A helical minibinder against bacterial thioredoxin

A methionine sits in a surface loop of this bacterial thioredoxin, between the tryptophan of the redox-active motif on one side and a short helix on the other. A 71-residue minibinder was modelled against this surface.

Target sequence: MVLKFTDANFEDEVINSDMPVLVDFWAEWCGPCRMIAPIIERLAIDYLGQVKVGKLNVDENRETAIALGIMSIPTVMIFKDGKVLDTIIGYQPENVFREKIEKALKK

Starting binder sequence: SRERRERLNRVIEEQIPVFERLLREYREREARGELPGPDEPQPLLSEERIREFMEFIREHRERRARERRER

Predicted structure:
């Protein structure tokens, strides 16, 4: 299911993960964040065991949001082997996320 | 561990130029009086948050410089 990433667990769960990680940076007040939420939920189900899929609330987790330079939301980052492979800013249709996930699984 | 921390350091350092570019673009839009529409990416920027990020970059660079001297 959709994991919860925080300042406390980000390094271990995301940066040092053994598999690719998709992180949805969001906040309660963000309308477009709501538009991608169902996409994130479907990806979590479809890629279970292959990609970790989770969310990080930028109001509650300011240290991580600052360290990664998150300037707008929604922002989705895909991490693999401790590197940012892709950054998706704003709403995009579901196939965009899937294409980037598939790229991360190949590399 | 140091290897695990170095991974985080690399991510941070790679994001600094991305942040600096986006900040310049945001300031240019703001100077023109342009606000993002409700369907556009919603900025996290306030003067306070910009100060926090600039301070974070400065502190990160100082820490990295100290680490290099101590090796």

All structures and binding outcomes described here were computed rather than measured.

The binder had two helices joined by a long loop. Its first helix ran from the target's E11 and D12 past A67 and L68 to the methionine, M71. Its loop lay along the target's W29, P32 and I73, and its second helix covered the target's R62 and I66. Each design made one substitution in the running best.

1. Consider L22R, in the binder's first helix. It raised the predicted affinity relative to the starting design. The leucine had rested against the target's M71, and the arginine did the same, so the contacts gave no clear reason for the gain. Arginine may suit this spot because its aliphatic stem can cover the methionine while its charged tip stays solvated. This design became the running best.

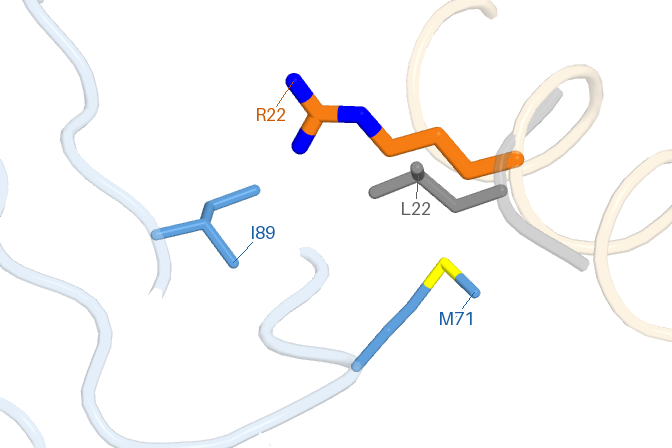
L22R beside the target's M71 and I89, with the old side chain in gray, the new one in orange and target residues in blue. These views use one predicted model apiece and draw its polar contacts as dashes; the text goes by what most predictions agree on, which may be fewer bonds.

2. A first look at L45F, in the binder's loop, suggested that it hurt predicted binding. Leucine and phenylalanine both lay against the target's M71, and the ring found no additional partner. A flat, rigid side chain may have fitted the space less well than a branched one. L45 was retained.

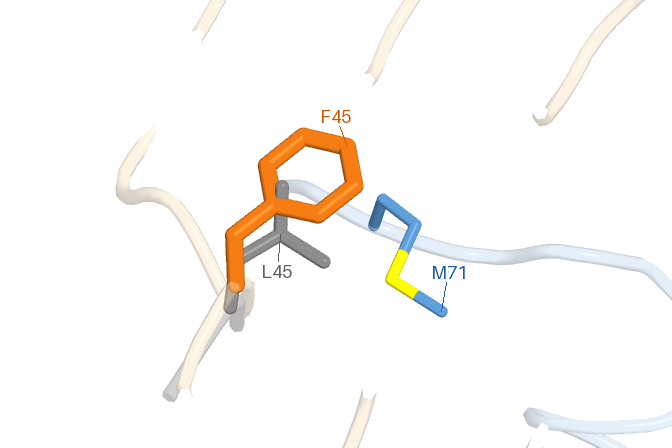
L45F with the target's M71.

3. For binding to the target, Q15L in the first helix was predicted to be about neutral. The glutamine touched the target's L68, while the leucine reached both L68 and M77. The wider nonpolar contact brought no evident advantage, and the running best was unchanged.

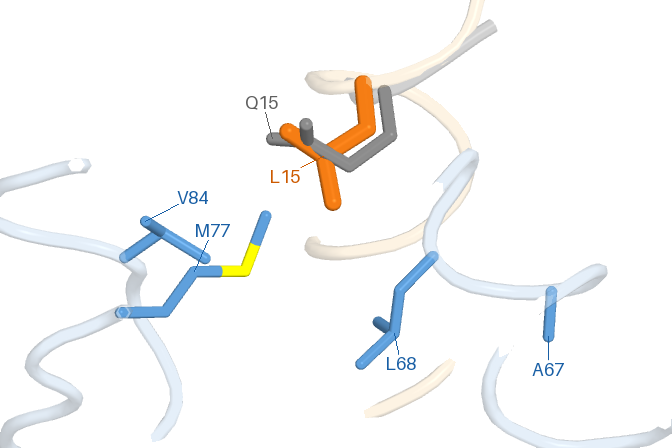
Q15L among the target's A67, L68, M77 and V84.

4. As far as modelled binding went, I57F in the second helix was beneficial. The isoleucine had made no consistent contact with the target, whereas the phenylalanine just reached the target's I66, A67 and G69. Those contacts were light, so the ring may have helped by filling out the edge of the hydrophobic patch or by bracing the binder's own helices. It was carried forward with L22R.

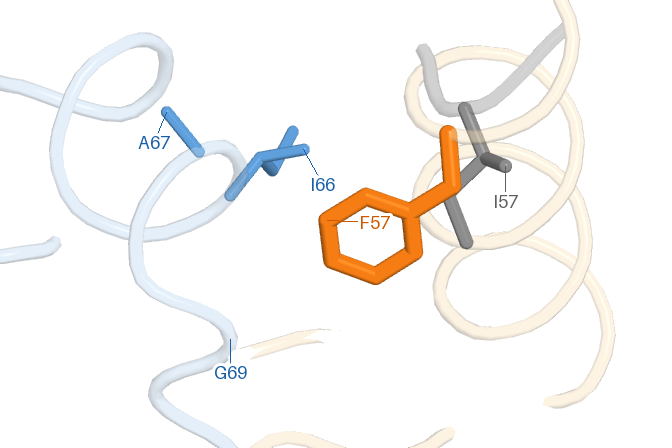
I57F near the target's I66, A67 and G69.

5. Consider L45F again, now with F57 present. The predicted affinity fell far below that of the running best. The ring again had only the target's M71 as a partner, and the binder's L23 also came into contact with that methionine. These contacts did not account for so large a loss. The leucine stayed.

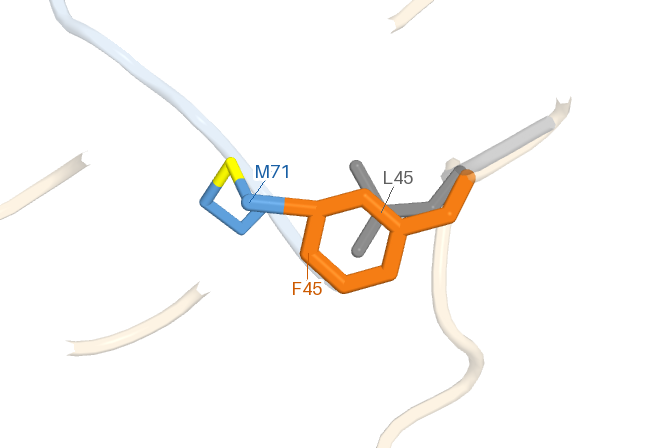
L45F against the target's M71.

6. On a quick assessment, E62R in the binder's second helix looked neutral for predicted binding. Neither side chain made a lasting contact with the target, which probably explains why even a charge reversal mattered so little. It was not carried forward.

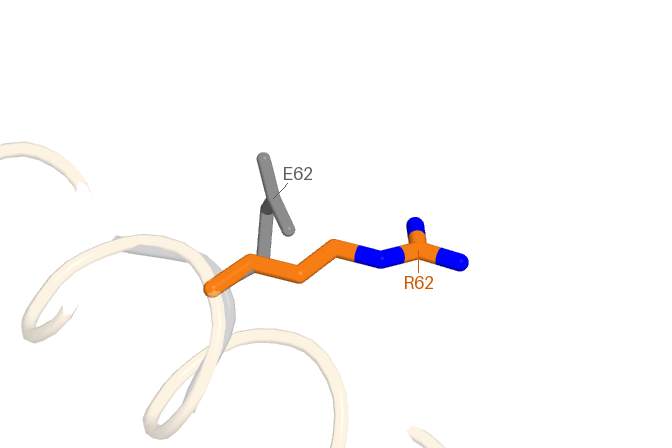
The binder's E62R, with no target residue close enough to be drawn.

7. For predicted binding, S46V at the end of the binder's loop was detrimental. Neither residue held a contact with the target, but the binder's R49 stopped lying against the target's R62. A serine just ahead of a helix often caps it by hydrogen bonding to exposed backbone amides. Valine cannot do that, so the start of the second helix may have loosened. S46 was kept.

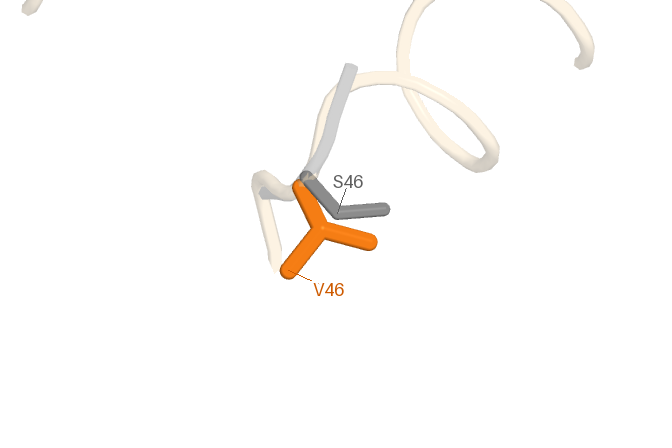
S46V, with no target residue near enough to show.

8. As far as binding was concerned, R22E was predicted to be detrimental. In the running best, the arginine spanned the target's M71 and I89, while the shorter glutamate reached only M71. Elsewhere, the binder's Q15 gained a hydrogen bond to the backbone of the target's L68, and its L23 met M71, without offsetting the loss. Reach and charge changed together, so either could have been responsible. R22 remained.

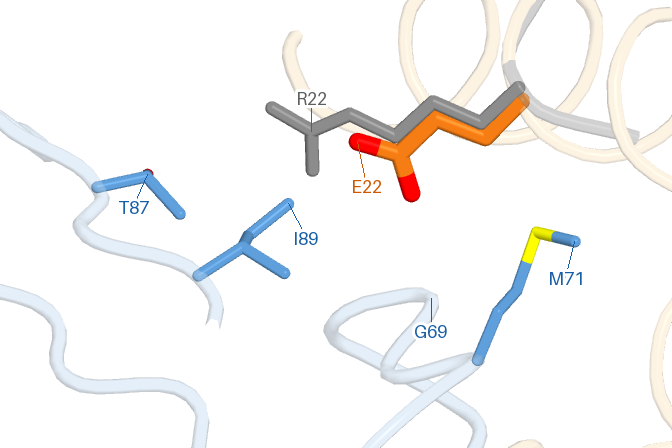
R22E with the target's G69, M71, T87 and I89.

9. Consider F53S, in the second helix. It lowered the computed affinity. The phenylalanine had covered the target's I66, G69 and I70, whereas the serine only grazed I66, and the binder's E52 lost its hold on I66 too. New contacts from the binder's L23 to the target's M71, and from F57 to the target's A67, did not compensate. Glycine leaves room for a ring to lie close to the backbone, and serine presumably left that surface uncovered. F53 was retained.

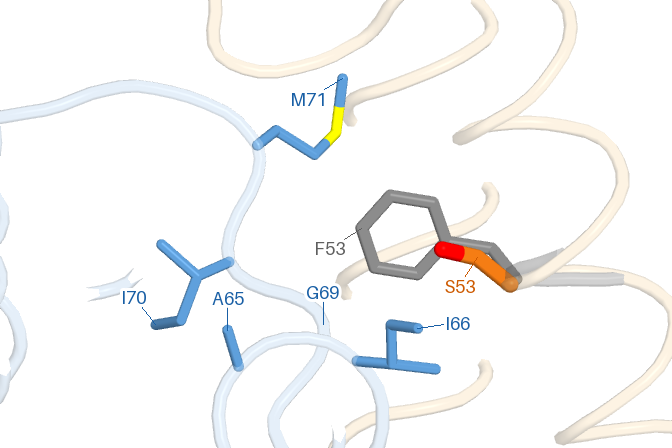
F53S over the target's A65, I66, G69, I70 and M71.

10. At a glance, E40D in the binder's loop appeared to help predicted binding. Both acids only brushed the target's P32, so the contacts did not explain the improvement. With the same charge and one methylene fewer, aspartate may have favored the bound shape of the loop. It joined L22R and I57F in the running best.

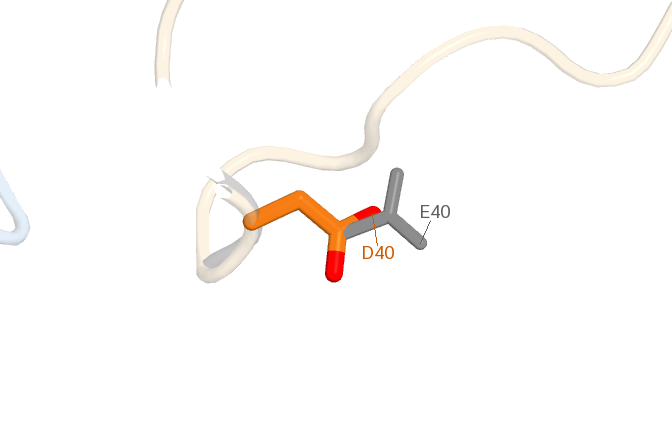
E40D, with no target residue within drawing range.

11. For modelled binding, R7K in the first helix was roughly neutral. The arginine had hydrogen bonded to the backbone of the target's I15 and leaned against I15 and D81. The lysine made only glancing contact with the target's I15, N16 and G82. That suggested the arginine's contacts contributed little, as is common for exposed polar interactions competing with water. The running best kept R7.

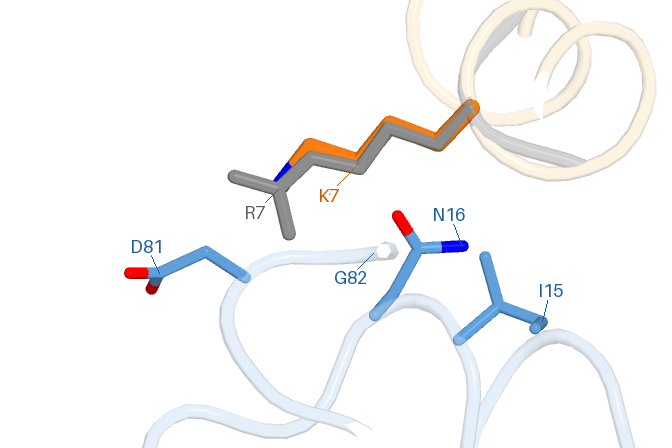
R7K near the target's I15, N16, D81 and G82.

12. As far as predicted binding went, F53S in the background containing D40 was severely detrimental. The serine hydrogen bonded to the backbone of the target's I66 but gave up the ring's coverage of I66, G69 and I70.

The change also spread through the interface. The binder's R5, R22 and L44 lost contacts with the target's E11, M71 and I73, respectively, while its V11, L23 and R49 gained contacts with the target's I15, M71 and V58. The ring seemed to help seat the whole binder, a job that one hydrogen bond could not take over. F53 stayed.

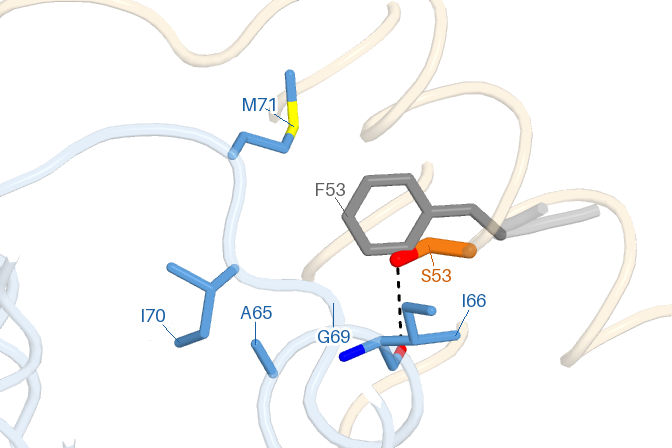
F53S beside the target's A65, I66, G69, I70 and M71.

13. Consider L45F in this same background. The expected affinity dropped sharply. Contact with the target's M71 persisted, but the binder's F53 drew away from the target's G69 and I70, and its R49 from the target's R62. This suggested that the bulkier residue disturbed the neighboring second helix, although the earlier L45F models had not shown these losses. L45 was again retained.

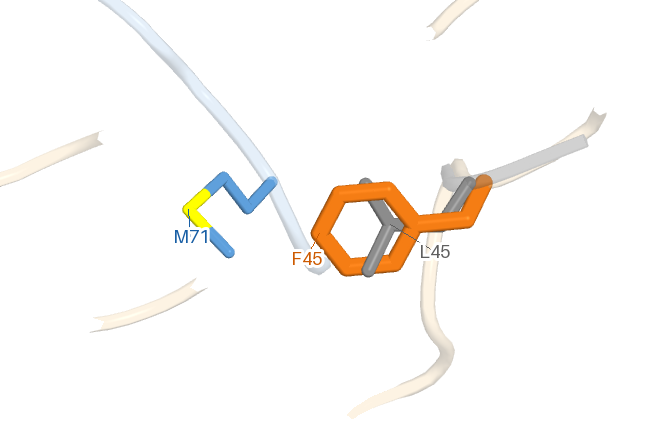
L45F next to the target's M71.

14. A second look at S46V, now alongside D40, indicated that it badly hurt predicted binding. Position 46 still had no regular partner on the target, and the binder's R49 once more lost its packing against the target's R62. The repeated indirect effect fitted a structural role for the serine, which was kept.

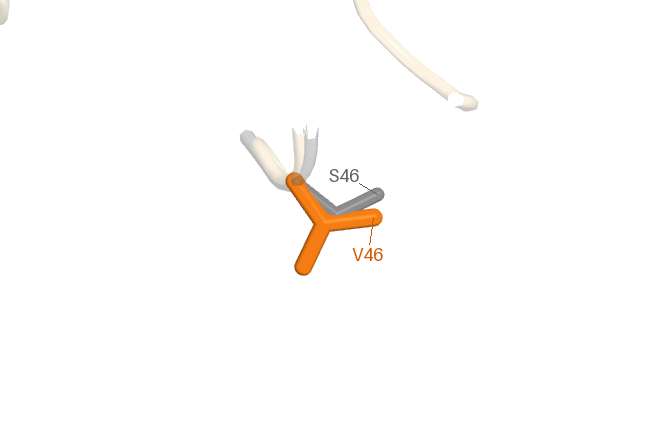
S46V, with no target residue close enough to appear.

15. For binding in the D40 background, R22E was computed to be detrimental. The glutamate again kept the target's M71 and lost I89, while the binder's L23 moved in against M71. Arginine had now been preferred to both leucine and glutamate, consistent with a benefit from its length, its positive charge or both. R22 stayed in place.

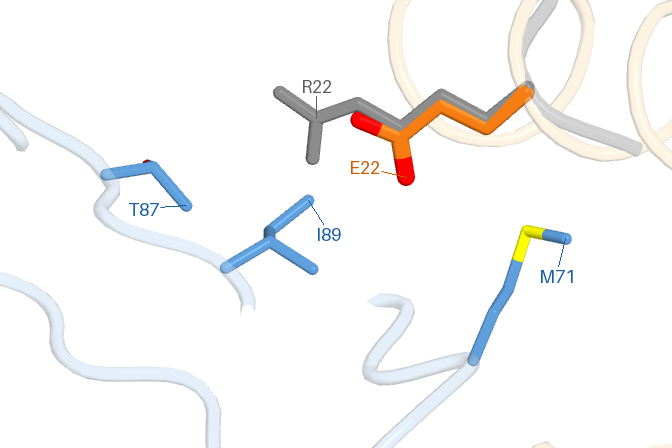
R22E with the target's M71, T87 and I89.

16. As far as the predicted affinity was concerned, R49N at the start of the second helix was detrimental. The arginine had lain against the target's R62 despite their like charges, and the asparagine scarcely reached it. Two arginines can stack, particularly with an acid nearby, and the binder's E52 formed a salt bridge with that same R62. Lost packing, or asparagine's weaker helix preference, may have outweighed any relief of repulsion. R49 was retained.

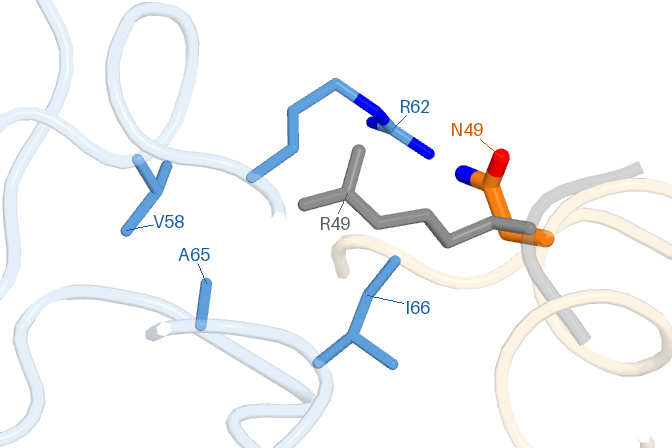
R49N near the target's V58, R62, A65 and I66.

17. Consider L44I, in the binder's loop. The modelled affinity went down. Both isomers nestled among the target's W29, V58, I70, M71 and I73, and both made a main-chain hydrogen bond with M71. Farther off, the binder's R5 lost its backbone hydrogen bond to the target's E11, its R7 let go of the target's I15, and its L23 gained M71. Branching closer to the backbone may have altered the fit in this pocket enough to shift the binder. L44 was kept.

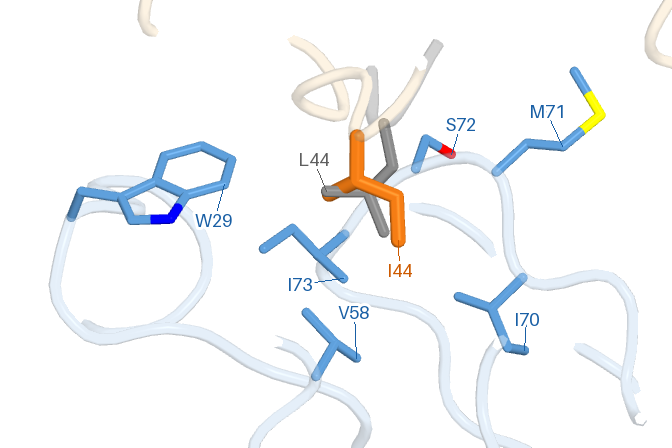
L44I among the target's W29, V58, I70, M71, S72 and I73.

18. In brief, I12R in the binder's first helix seemed to do great harm to predicted binding. The arginine kept the isoleucine's contact with the target's A67, but an alanine offers nothing to satisfy a charge. The binder's R5, L8 and R49 also lost contacts with the target's E11, I15 and R62, respectively. A long, charged side chain probably unsettled a spot suited to compact nonpolar packing. The isoleucine remained.

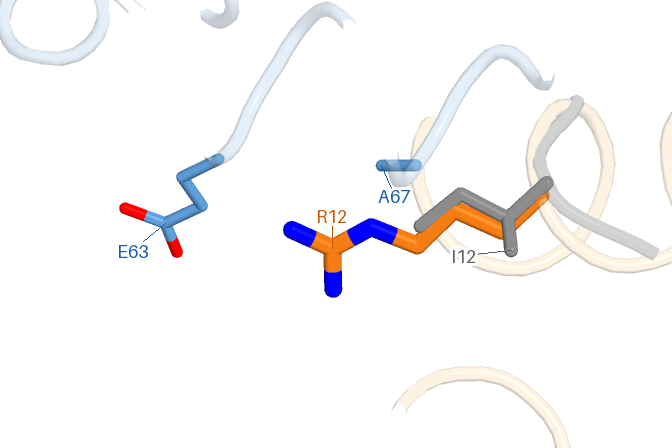
The binder's I12R with the target's E63 and A67.

19. For binding to the target, Q42Y in the loop was predicted to be detrimental. The tyrosine preserved the glutamine's contacts with the target's W29 and P32 and its main-chain hydrogen bond with I73, and added contact with C30. The binder's P41 also gained the target's S72, while its R7 lost packing against the target's I15. The contacts offered no clear explanation, though the ring may have been an awkward fit beside the active site. Q42 was retained.

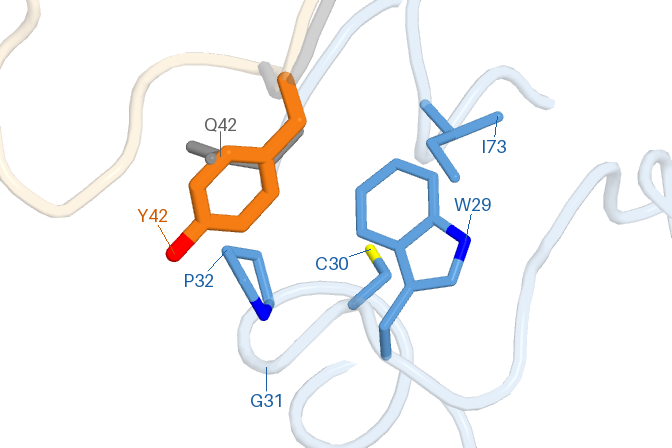
Q42Y beside the target's W29, C30, G31, P32 and I73.

The best design overall was that of step 10, carrying L22R/E40D/I57F. It was predicted to bind far better than the starting design, and its interface was modelled with confidence.

Final binder sequence: SRERRERLNRVIEEQIPVFERRLREYREREARGELPGPDDPQPLLSEERIREFMEFFREHRERRARERRER

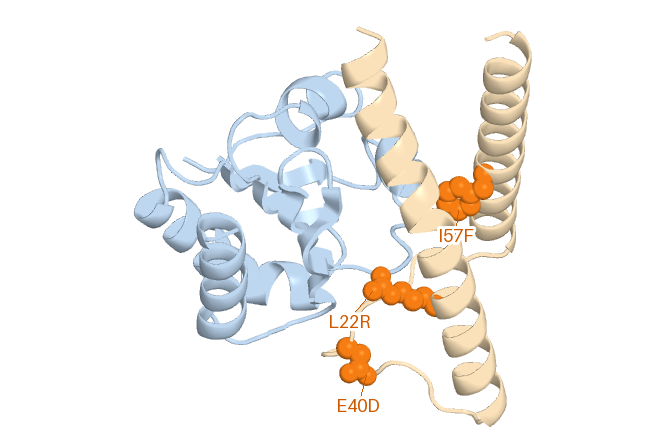
The final complex, with the target in pale blue, the binder in pale orange and the side chains changed by L22R/E40D/I57F as orange spheres.

The predictions favored a binder that surrounded the target's M71 and covered the nonpolar surface on either side of it. In the binder's loop, that meant leucine at 44 for the pocket beside the target's W29, leucine at 45 against M71, and glutamine rather than tyrosine at 42, with main-chain hydrogen bonds from 42 and 44 to the target's I73 and M71. In the helices, it meant an aromatic ring at 53 over the target's I66, G69 and I70, another at 57 on the margin, and a compact hydrophobe at 12 against the target's A67. The binder's F19, Y26 and F56 also lined this surface but were never varied.

Around that core, the models preferred long, basic side chains at binder positions 22 and 49, reaching the target's I89 and R62. They also favored D40 and S46, possibly for shaping the binder itself, and were indifferent to the substitutions tried at 7, 15 and 62. The changes to avoid, by these predictions, were a ring at 42 or 45, β-branching at 44 or 46, a positive charge at 12, an acid at 22, and a small polar residue at 49 or 53.